# A nanobody against a DUF2185 domain protein

## How the starting design sits

We start with a 124-residue nanobody, modelled against a DUF2185 domain-containing protein from an Oscillospiraceae bacterium. Every structure and binding effect here is computed, and none is measured.

The target: MAEKKFLIPAEKLRPLAEGHGLCMAPDTIVVMGLPVRSMYRVMPTRRQDSGWRFFAGTETKSYLENPLYNGIYDVNVVANCCPEIIPFLDSPPYSAYEVSPDGHWVDVSLSTDWTVVF

The starting binder: QVQLVESGGGLVQAGGSLRLSCAASRRIVFDVVFAWFRQAPGKEREFVAKILWNSGRTTYGDSVKGRFTISRDNAEYLVYLQMDSLKPEDTAVYYCAALILILLRRRGETFDYWGQGTQVTVSS

A model of the two together, with the target as the first chain:
């Protein structure tokens, strides 16, 4: 397996957002360092899963379906890569946010179709 | 690209049982919904069952509740449809479908991936 060169190696991580559990994120964030531009929280399915899923917004469907380019990480890993997510992390399940073209976070929870995850 | 392949179809007598399998060509990191649909000649495609892979939560169509069971094998990355108490009206081509929950869904969407289908024929 090819070794990933993470943006922030494990020994350099700061405790910015511990205790939330695990999340899912693409290499665009944790390897390439692109900022999070979209995120949502589903109902946690396991005791360690926070329910959070993060995206840079540049990923194709083909990229996101490839297990080599995506992973499961402690939320703190993504928080180190993009501290902007931290104020949102206590949002309830079925919360969704995206960055608008003018650079502001927008709560898009009510316009998101959650029916496929029920 | 993810590909779905169904297997296990065939001819069975009414009252009998059959188990369908669906194999995905890749294991998906993000949340995924697998579903079974069926279509008989001249009829619209009908929802049969779905499973949210990550939670194991299942939902069934009214016509199959109590007779069909959707399940998963995490080790083999397979989805099953156990069909019991089969009736002639269950005769159809059965399709496996998958929806990967990738980004925000702002409008209604169909499933992203579909298999080729497997024929199930229930004789009286």
């Amino acid at each position: 397996m090819a070794e990933k060169k993470f943006l922030i190696p494990a020994e350099k991580l700061r405790p910015l957002a511990e205790g939330h559990g695990l999340c899912m994120a693409p290499d665009t964030i944790v390897v390439m360092g692109l900022p999070v531009r979209s995120m949502y929280r589903v109902m946690p399915t396991r005791r360690q899963d926070s329910g959070w899923r993060f995206f840079a917004g540049t990923e194709t469907k083909s990229y996101l379906e490839n297990p080599l380019y995506n992973g499961i990480y402690d939320v703190n890993v993504v928080a180190n890569c993009c501290p902007e997510i931290i104020p949102f992390l206590d949002s309830p399940p079925y919360s969704a946010y995206e960055v608008s073209p003018d650079g502001h976070w927008v709560d898009v929870s009510l316009s998101t179709d959650w029916t496929v995850v029920f | 690209q993810v590909q779905l392949v169904e297997s296990g179809g065939g001819l069975v007598q009414a009252g009998g049982s059959l188990r369908l399998s669906c194999a995905a060509s890749r294991r998906i990191v993000f949340d995924v919904v697998f579903a079974w649909f069926r279509q008989a000649p001249g009829k619209e495609r009908e929802f049969v069952a779905k499973i949210l892979w990550n939670s194991g939560r299942t939902t069934y169509g009214d016509s199959v509740k109590g007779r069909f069971t959707i399940s998963r094998d995490n080790a083999e990355y397979l989805v099953y449809l156990q069909m019991d108490s089969l009736k002639p009206e269950d005769t159809a081509v059965y399709y496996c479908a998958a929806l990967i929950l990738i980004l925000l869904r702002r409008r209604g969407e169909t499933f992203d991936y579909w298999g080729q289908g497997t024929q199930v024929t229930v004789s009286s």

Numbering runs sequentially along each chain, with no antibody scheme. From the binder's CDR1, F30 rests on target M24, A25, F55, L64 and N70, while D31 pairs with target R53. CDR3 reaches from the target's helical K61 and E65 to strand residues Y40 and A96. CDR2 touches target T45, V117 and F118.

Each mutant is built on the best design so far, the parent sequence, and replaces it only if predicted to be better.

## The CDR1 and CDR3 contacts

Take R27→L/R106→Q. Binder R27 grazes target E65 and P67, and R106 forms a salt bridge with target E98. The model reports essentially unaltered binding. Binder R105 takes over the bridge to E98, which may offset the lost charge.

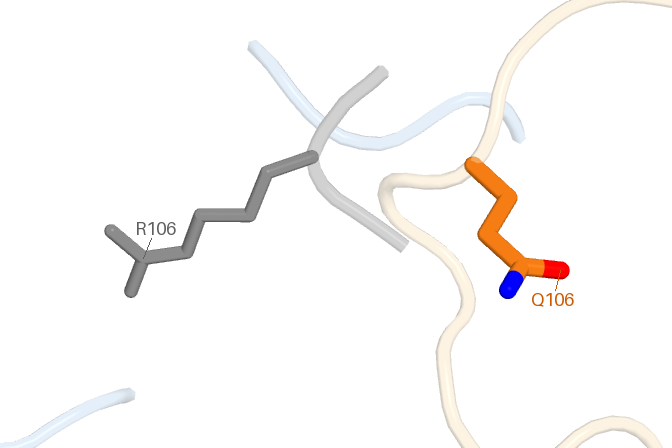
R106→Q, with the old binder laid onto the new pose, the old side chain gray and the new orange; target residues, blue in these close-ups, are too distant to appear. Here and below, any dashes link polar atoms that lie close in one sampled model; the description keeps to bonds found in a majority of the models.

In F30→L/L104→I, we change the binder's aromatic ring and a leucine lying against target Y40, A96, E98 and V108. This looks like a far worse binder in the prediction. L30 loses target A25 and N70, while I104 keeps Y40 but shifts to target T112 and W114. Either change could be responsible.

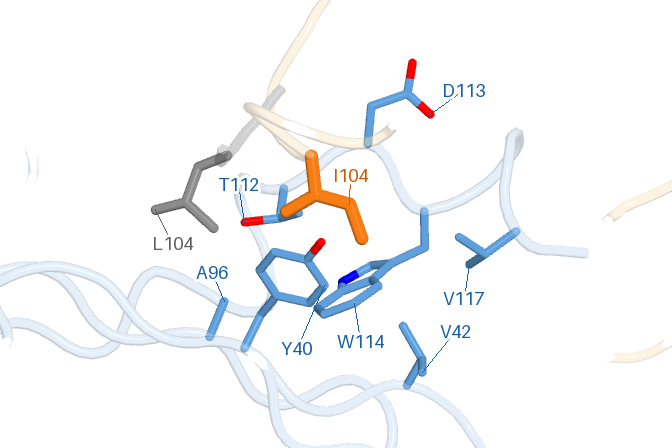
L104→I beside target Y40, A96, T112 and W114.

F30→T puts a small polar group where the binder's ring meets target M24, F55 and L64. Its computed standing is far below the parent sequence. The model cannot place it reliably; threonine probably covers too little of this greasy patch.

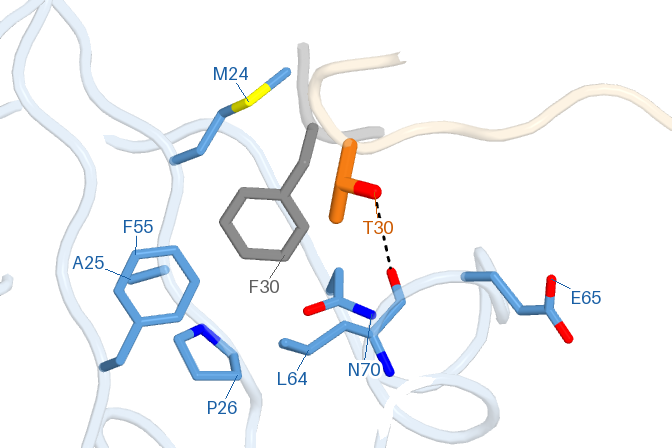
F30→T beside target M24, F55 and L64.

Next door, V29→P replaces a binder valine resting on target P67, N70 and G71. The mutant is expected to bind far less tightly. Proline leaves G71 and adds target L64, E65 and N66. Its ring restricts the backbone and may seat the loop less well.

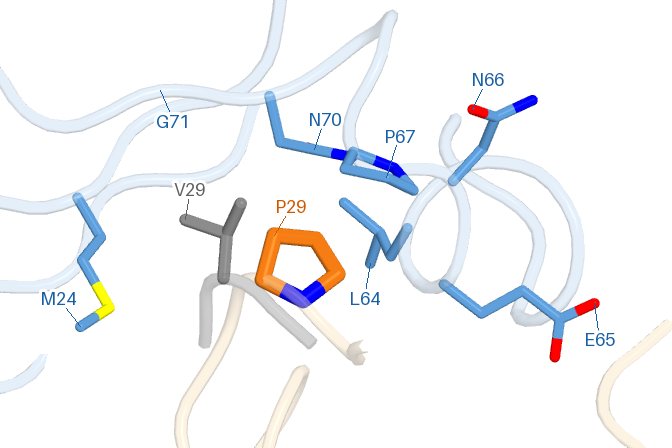
V29→P among target L64, E65, P67 and N70.

R27→G/D112→P alters the binder's lightly engaged R27 and an aspartate salt-bridged to target K61. Predicted binding strength shrinks sharply. Proline only skims K61, so the lost charge pair is a suspect, although both changes also affect backbone flexibility.

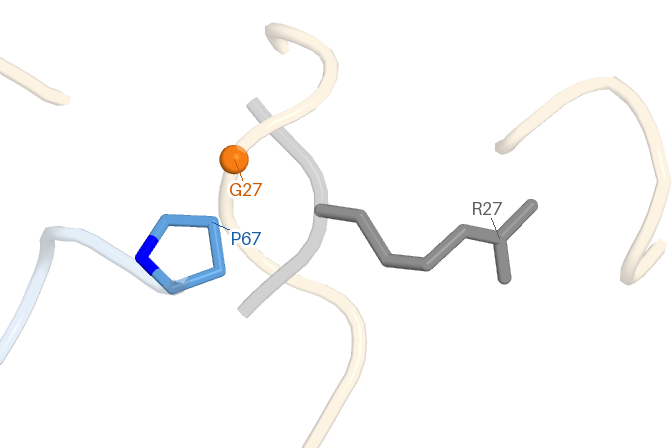
R27→G near target P67.

## The rim and the patch around target F55

Now N54→G/L103→P. Binder N54 brushes target M24, T45 and R46, and L103 leans on target F55. In the model, this mutant performs on par with the parent sequence. G54 and P103 make only faint contacts, suggesting that neither original side chain is essential here.

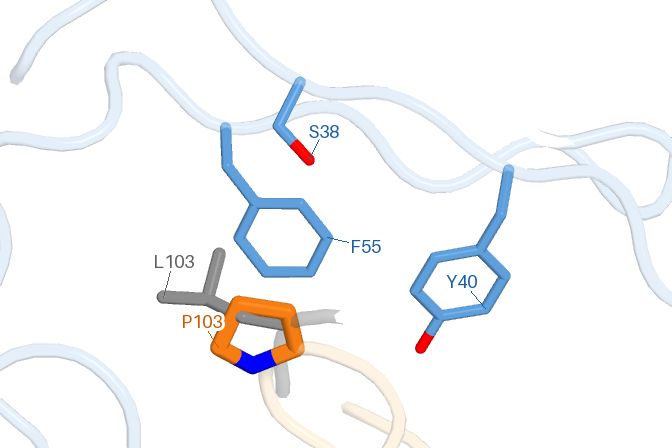
L103→P near target S38, Y40 and F55.

F30→L comes alone this time, removing the binder's ring from the patch around target F55. The model reports impaired binding. Leucine holds target M24, F55 and L64 but misses A25 and N70, so coverage seems to matter as well as hydrophobicity. The drop is milder than with F30→L/L104→I, implying that isoleucine carries its own cost there.

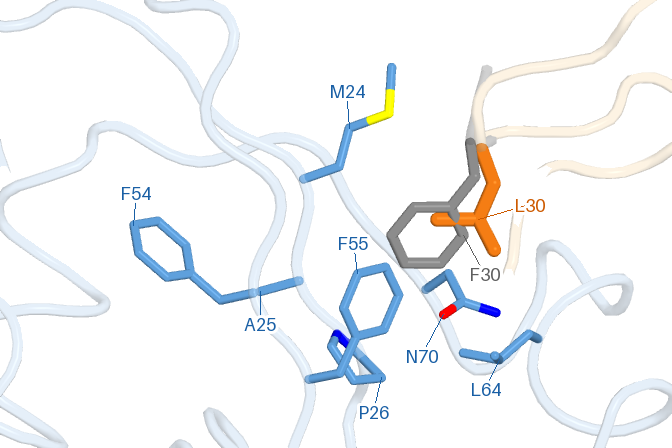
F30→L beside target M24, A25, F55, L64 and N70.

D31→R/Y113→N changes the binder's partner for target R53 and a tyrosine hydrogen-bonded to target E65. The prediction looks far worse, with no dependable pose. Arginine facing arginine could repel, and asparagine may fall short of E65, but we cannot separate these effects.

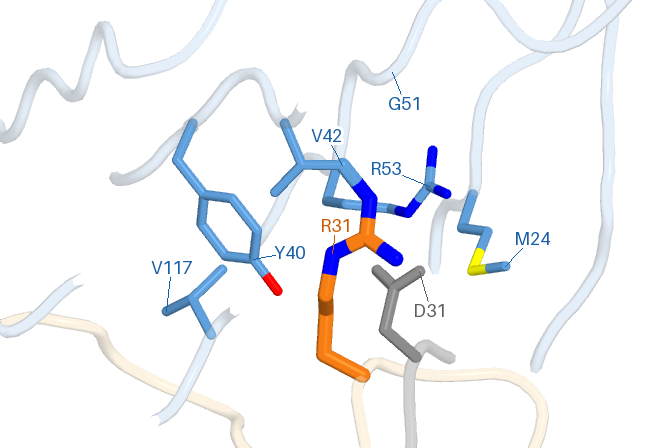
D31→R near target M24, Y40 and R53.

Consider R27→F/G108→K. Binder R27 skims target E65 and P67, and G108 skims target D113. The mutant roughly matches the parent sequence in the model. Both new residues stay peripheral, which probably explains the tolerance.

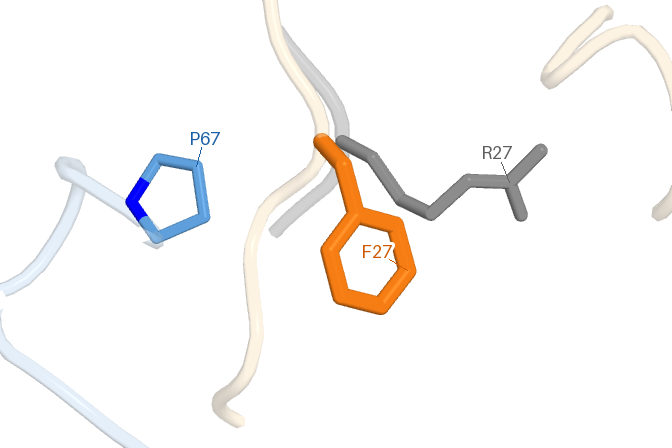
R27→F near target P67.

V29→F/G108→D enlarges the binder valine on target P67, N70 and G71, and adds an acid near target D113. We expect far weaker binding, and no trustworthy pose emerges. Crowding by the ring and repulsion between aspartates are both plausible.

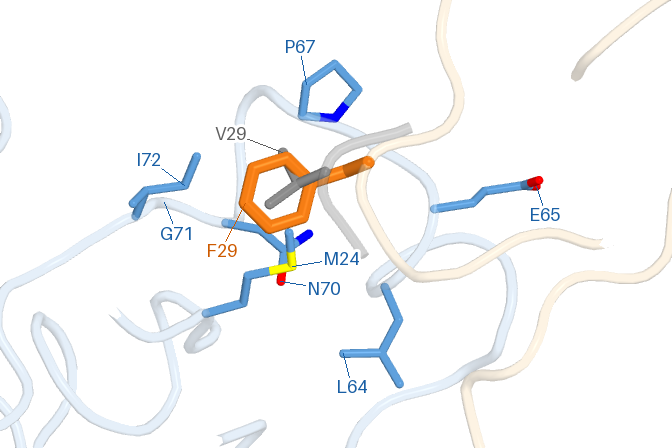
V29→F beside target P67, N70, G71 and I72.

V29→L/N54→S changes that same binder valine and the asparagine brushing target T45. Predicted binding strength falls. L29 trades target P67 for I72, binder F30 loses target A25, and S54 stays marginal. The longer leucine may shift CDR1, though neither change is isolated.

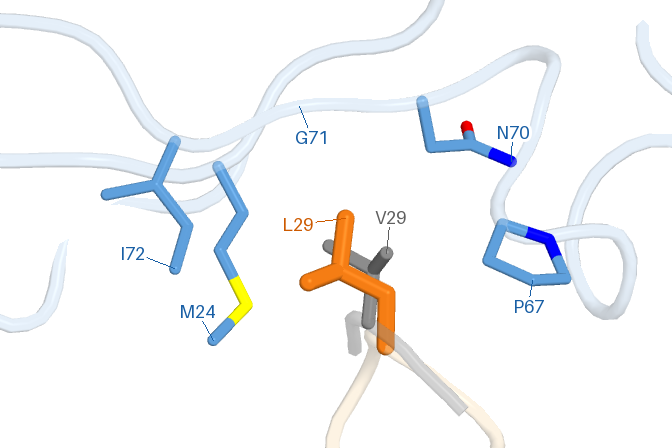
V29→L beside target P67, N70, G71 and I72.

## Around the target helix at E65

I100→V/R107→G trims a binder isoleucine lying on target E65 and an arginine grazing target D113. The mutant performs better in the model and becomes the parent sequence. V100 keeps E65, while G107 has no lasting contact. Binder Y113 now rests on target K61 and E65, and V29 reaches target M24, although binder V2 leaves E65. The trimmed loop may settle more comfortably, with credit belonging to the pair.

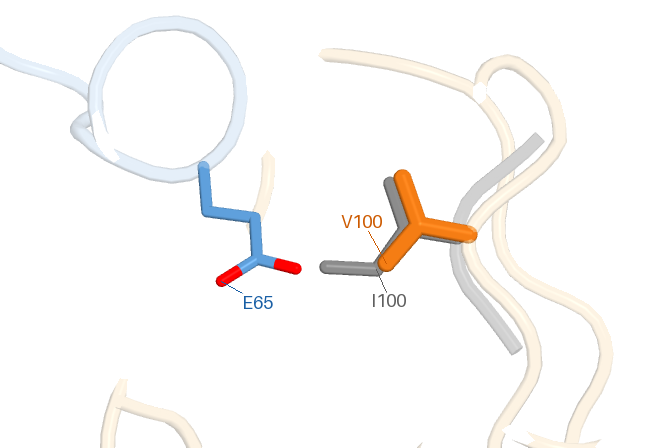
I100→V beside target E65.

In R26→Q/V29→G, binder R26 starts just within reach of target E65 and N66, and V29 covers target M24, P67, N70 and G71. The model reports severely impaired binding. Q26 holds no steady contact, and G29 forms a backbone hydrogen bond with E65. That bond probably cannot replace the valine's packing, though position 26 may contribute.

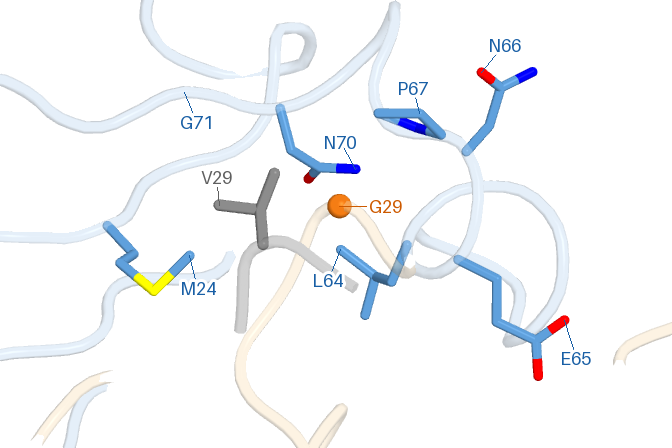
V29→G near target E65, P67, N70 and G71.

I102→N makes a binder residue resting on target L64 polar. This looks like a better binder in the prediction, and we carry it forward. N102 lies against target F55, binder V2 returns to target E65, and binder R26 forms a salt bridge with E65. A few contacts are lost elsewhere, so the gain may come from the binder reseating.

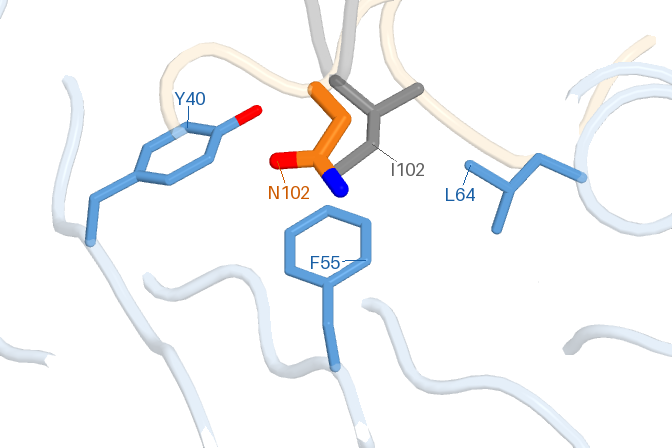
I102→N near target Y40, F55 and L64.

D31→E lengthens the binder acid paired with target R53 by one carbon. Its computed standing is below the parent sequence. The salt bridge survives, but binder L104 loses target A96, and R105 loses a hydrogen bond to target E59's backbone. The extra length may nudge the pose, so charge alone seems insufficient.

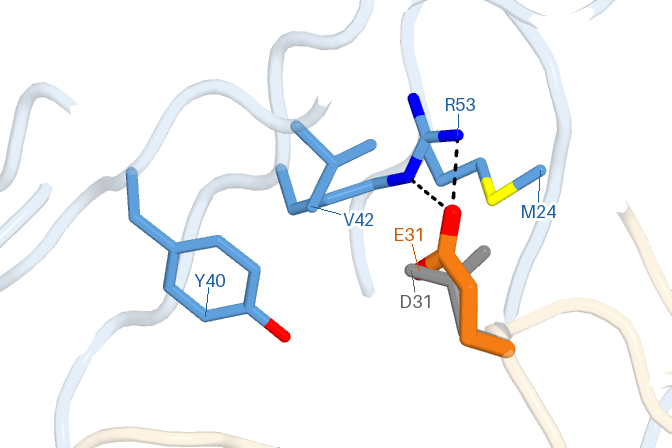
D31→E beside target R53, Y40 and V42.

Then R26→H/L99→M. Binder R26 bridges to target E65 and rests on P67, while L99 now has no stable contact. The mutant is expected to bind more tightly, and both changes stay. H26 hydrogen-bonds to E65 and keeps P67, while M99 grazes target V116. Binder I28 gains packing on E65, and T110 a hydrogen bond to target K61. A snugger fit along the helix may explain the pair's advantage.

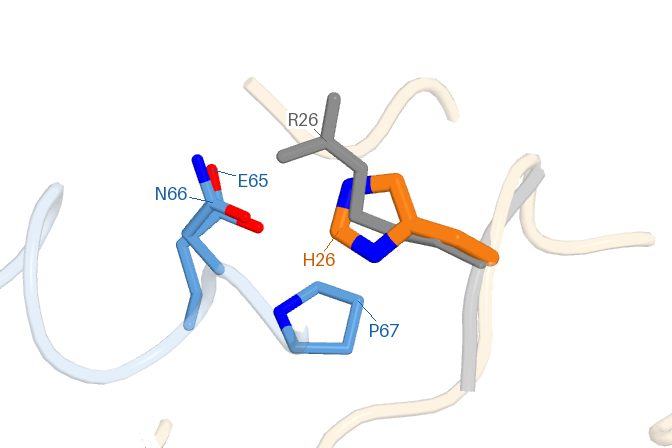
R26→H beside target E65, N66 and P67.

For L103→Y, note that the binder's leucine now lies on target Y40, W114 and V117, with its backbone hydrogen-bonded to Y40. Predicted binding strength shrinks. Tyrosine moves to target S38, F55 and G57, hydrogen-bonding to G57's backbone. Binder N102 loses F55, and L104 loses S38 and target A96, suggesting that the bulky ring displaces its neighbours.

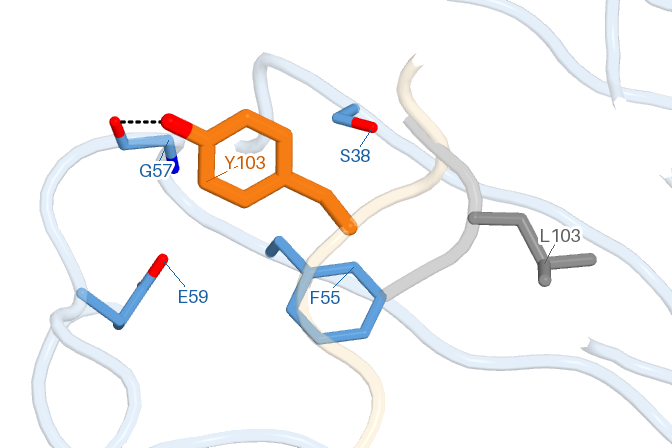
L103→Y near target S38, F55 and G57, with the old binder laid onto the new pose.

## The whole interface

The best design carries R26→H/L99→M/I100→V/I102→N/R107→G. It is predicted to bind far better than the starting design, and its interface is modelled with confidence.

Its sequence: QVQLVESGGGLVQAGGSLRLSCAASHRIVFDVVFAWFRQAPGKEREFVAKILWNSGRTTYGDSVKGRFTISRDNAEYLVYLQMDSLKPEDTAVYYCAAMVLNLLRRGGETFDYWGQGTQVTVSS

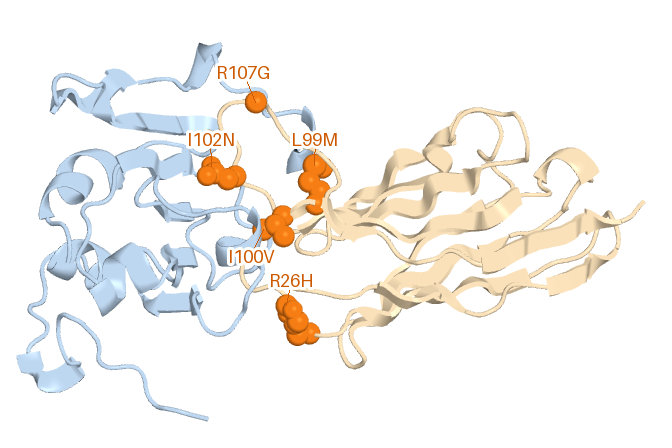
The final complex, with the target pale blue, the binder pale orange and the changed side chains as orange spheres.

So what does this target want? The predictions favor a CDR1 with compact valine at 29, a broad aromatic ring at 30 over target M24, F55 and L64, and a short acid at 31 facing target R53. In CDR3, they favor leucine at 104 against target Y40 and A96, and the small polar asparagine at 102 beside F55.

Along the target helix, the favored design offers H26, V100 and Y113 to E65, and D112 to K61, though these are tested only in paired changes. Binder position 27 appears to accept leucine or phenylalanine.

The predictions argue against shrinking binder F30, reshaping V29, lengthening D31 or putting tyrosine at 103. Mutants that remove the acid at 31 or 112 also fare poorly in the model, each alongside a second change.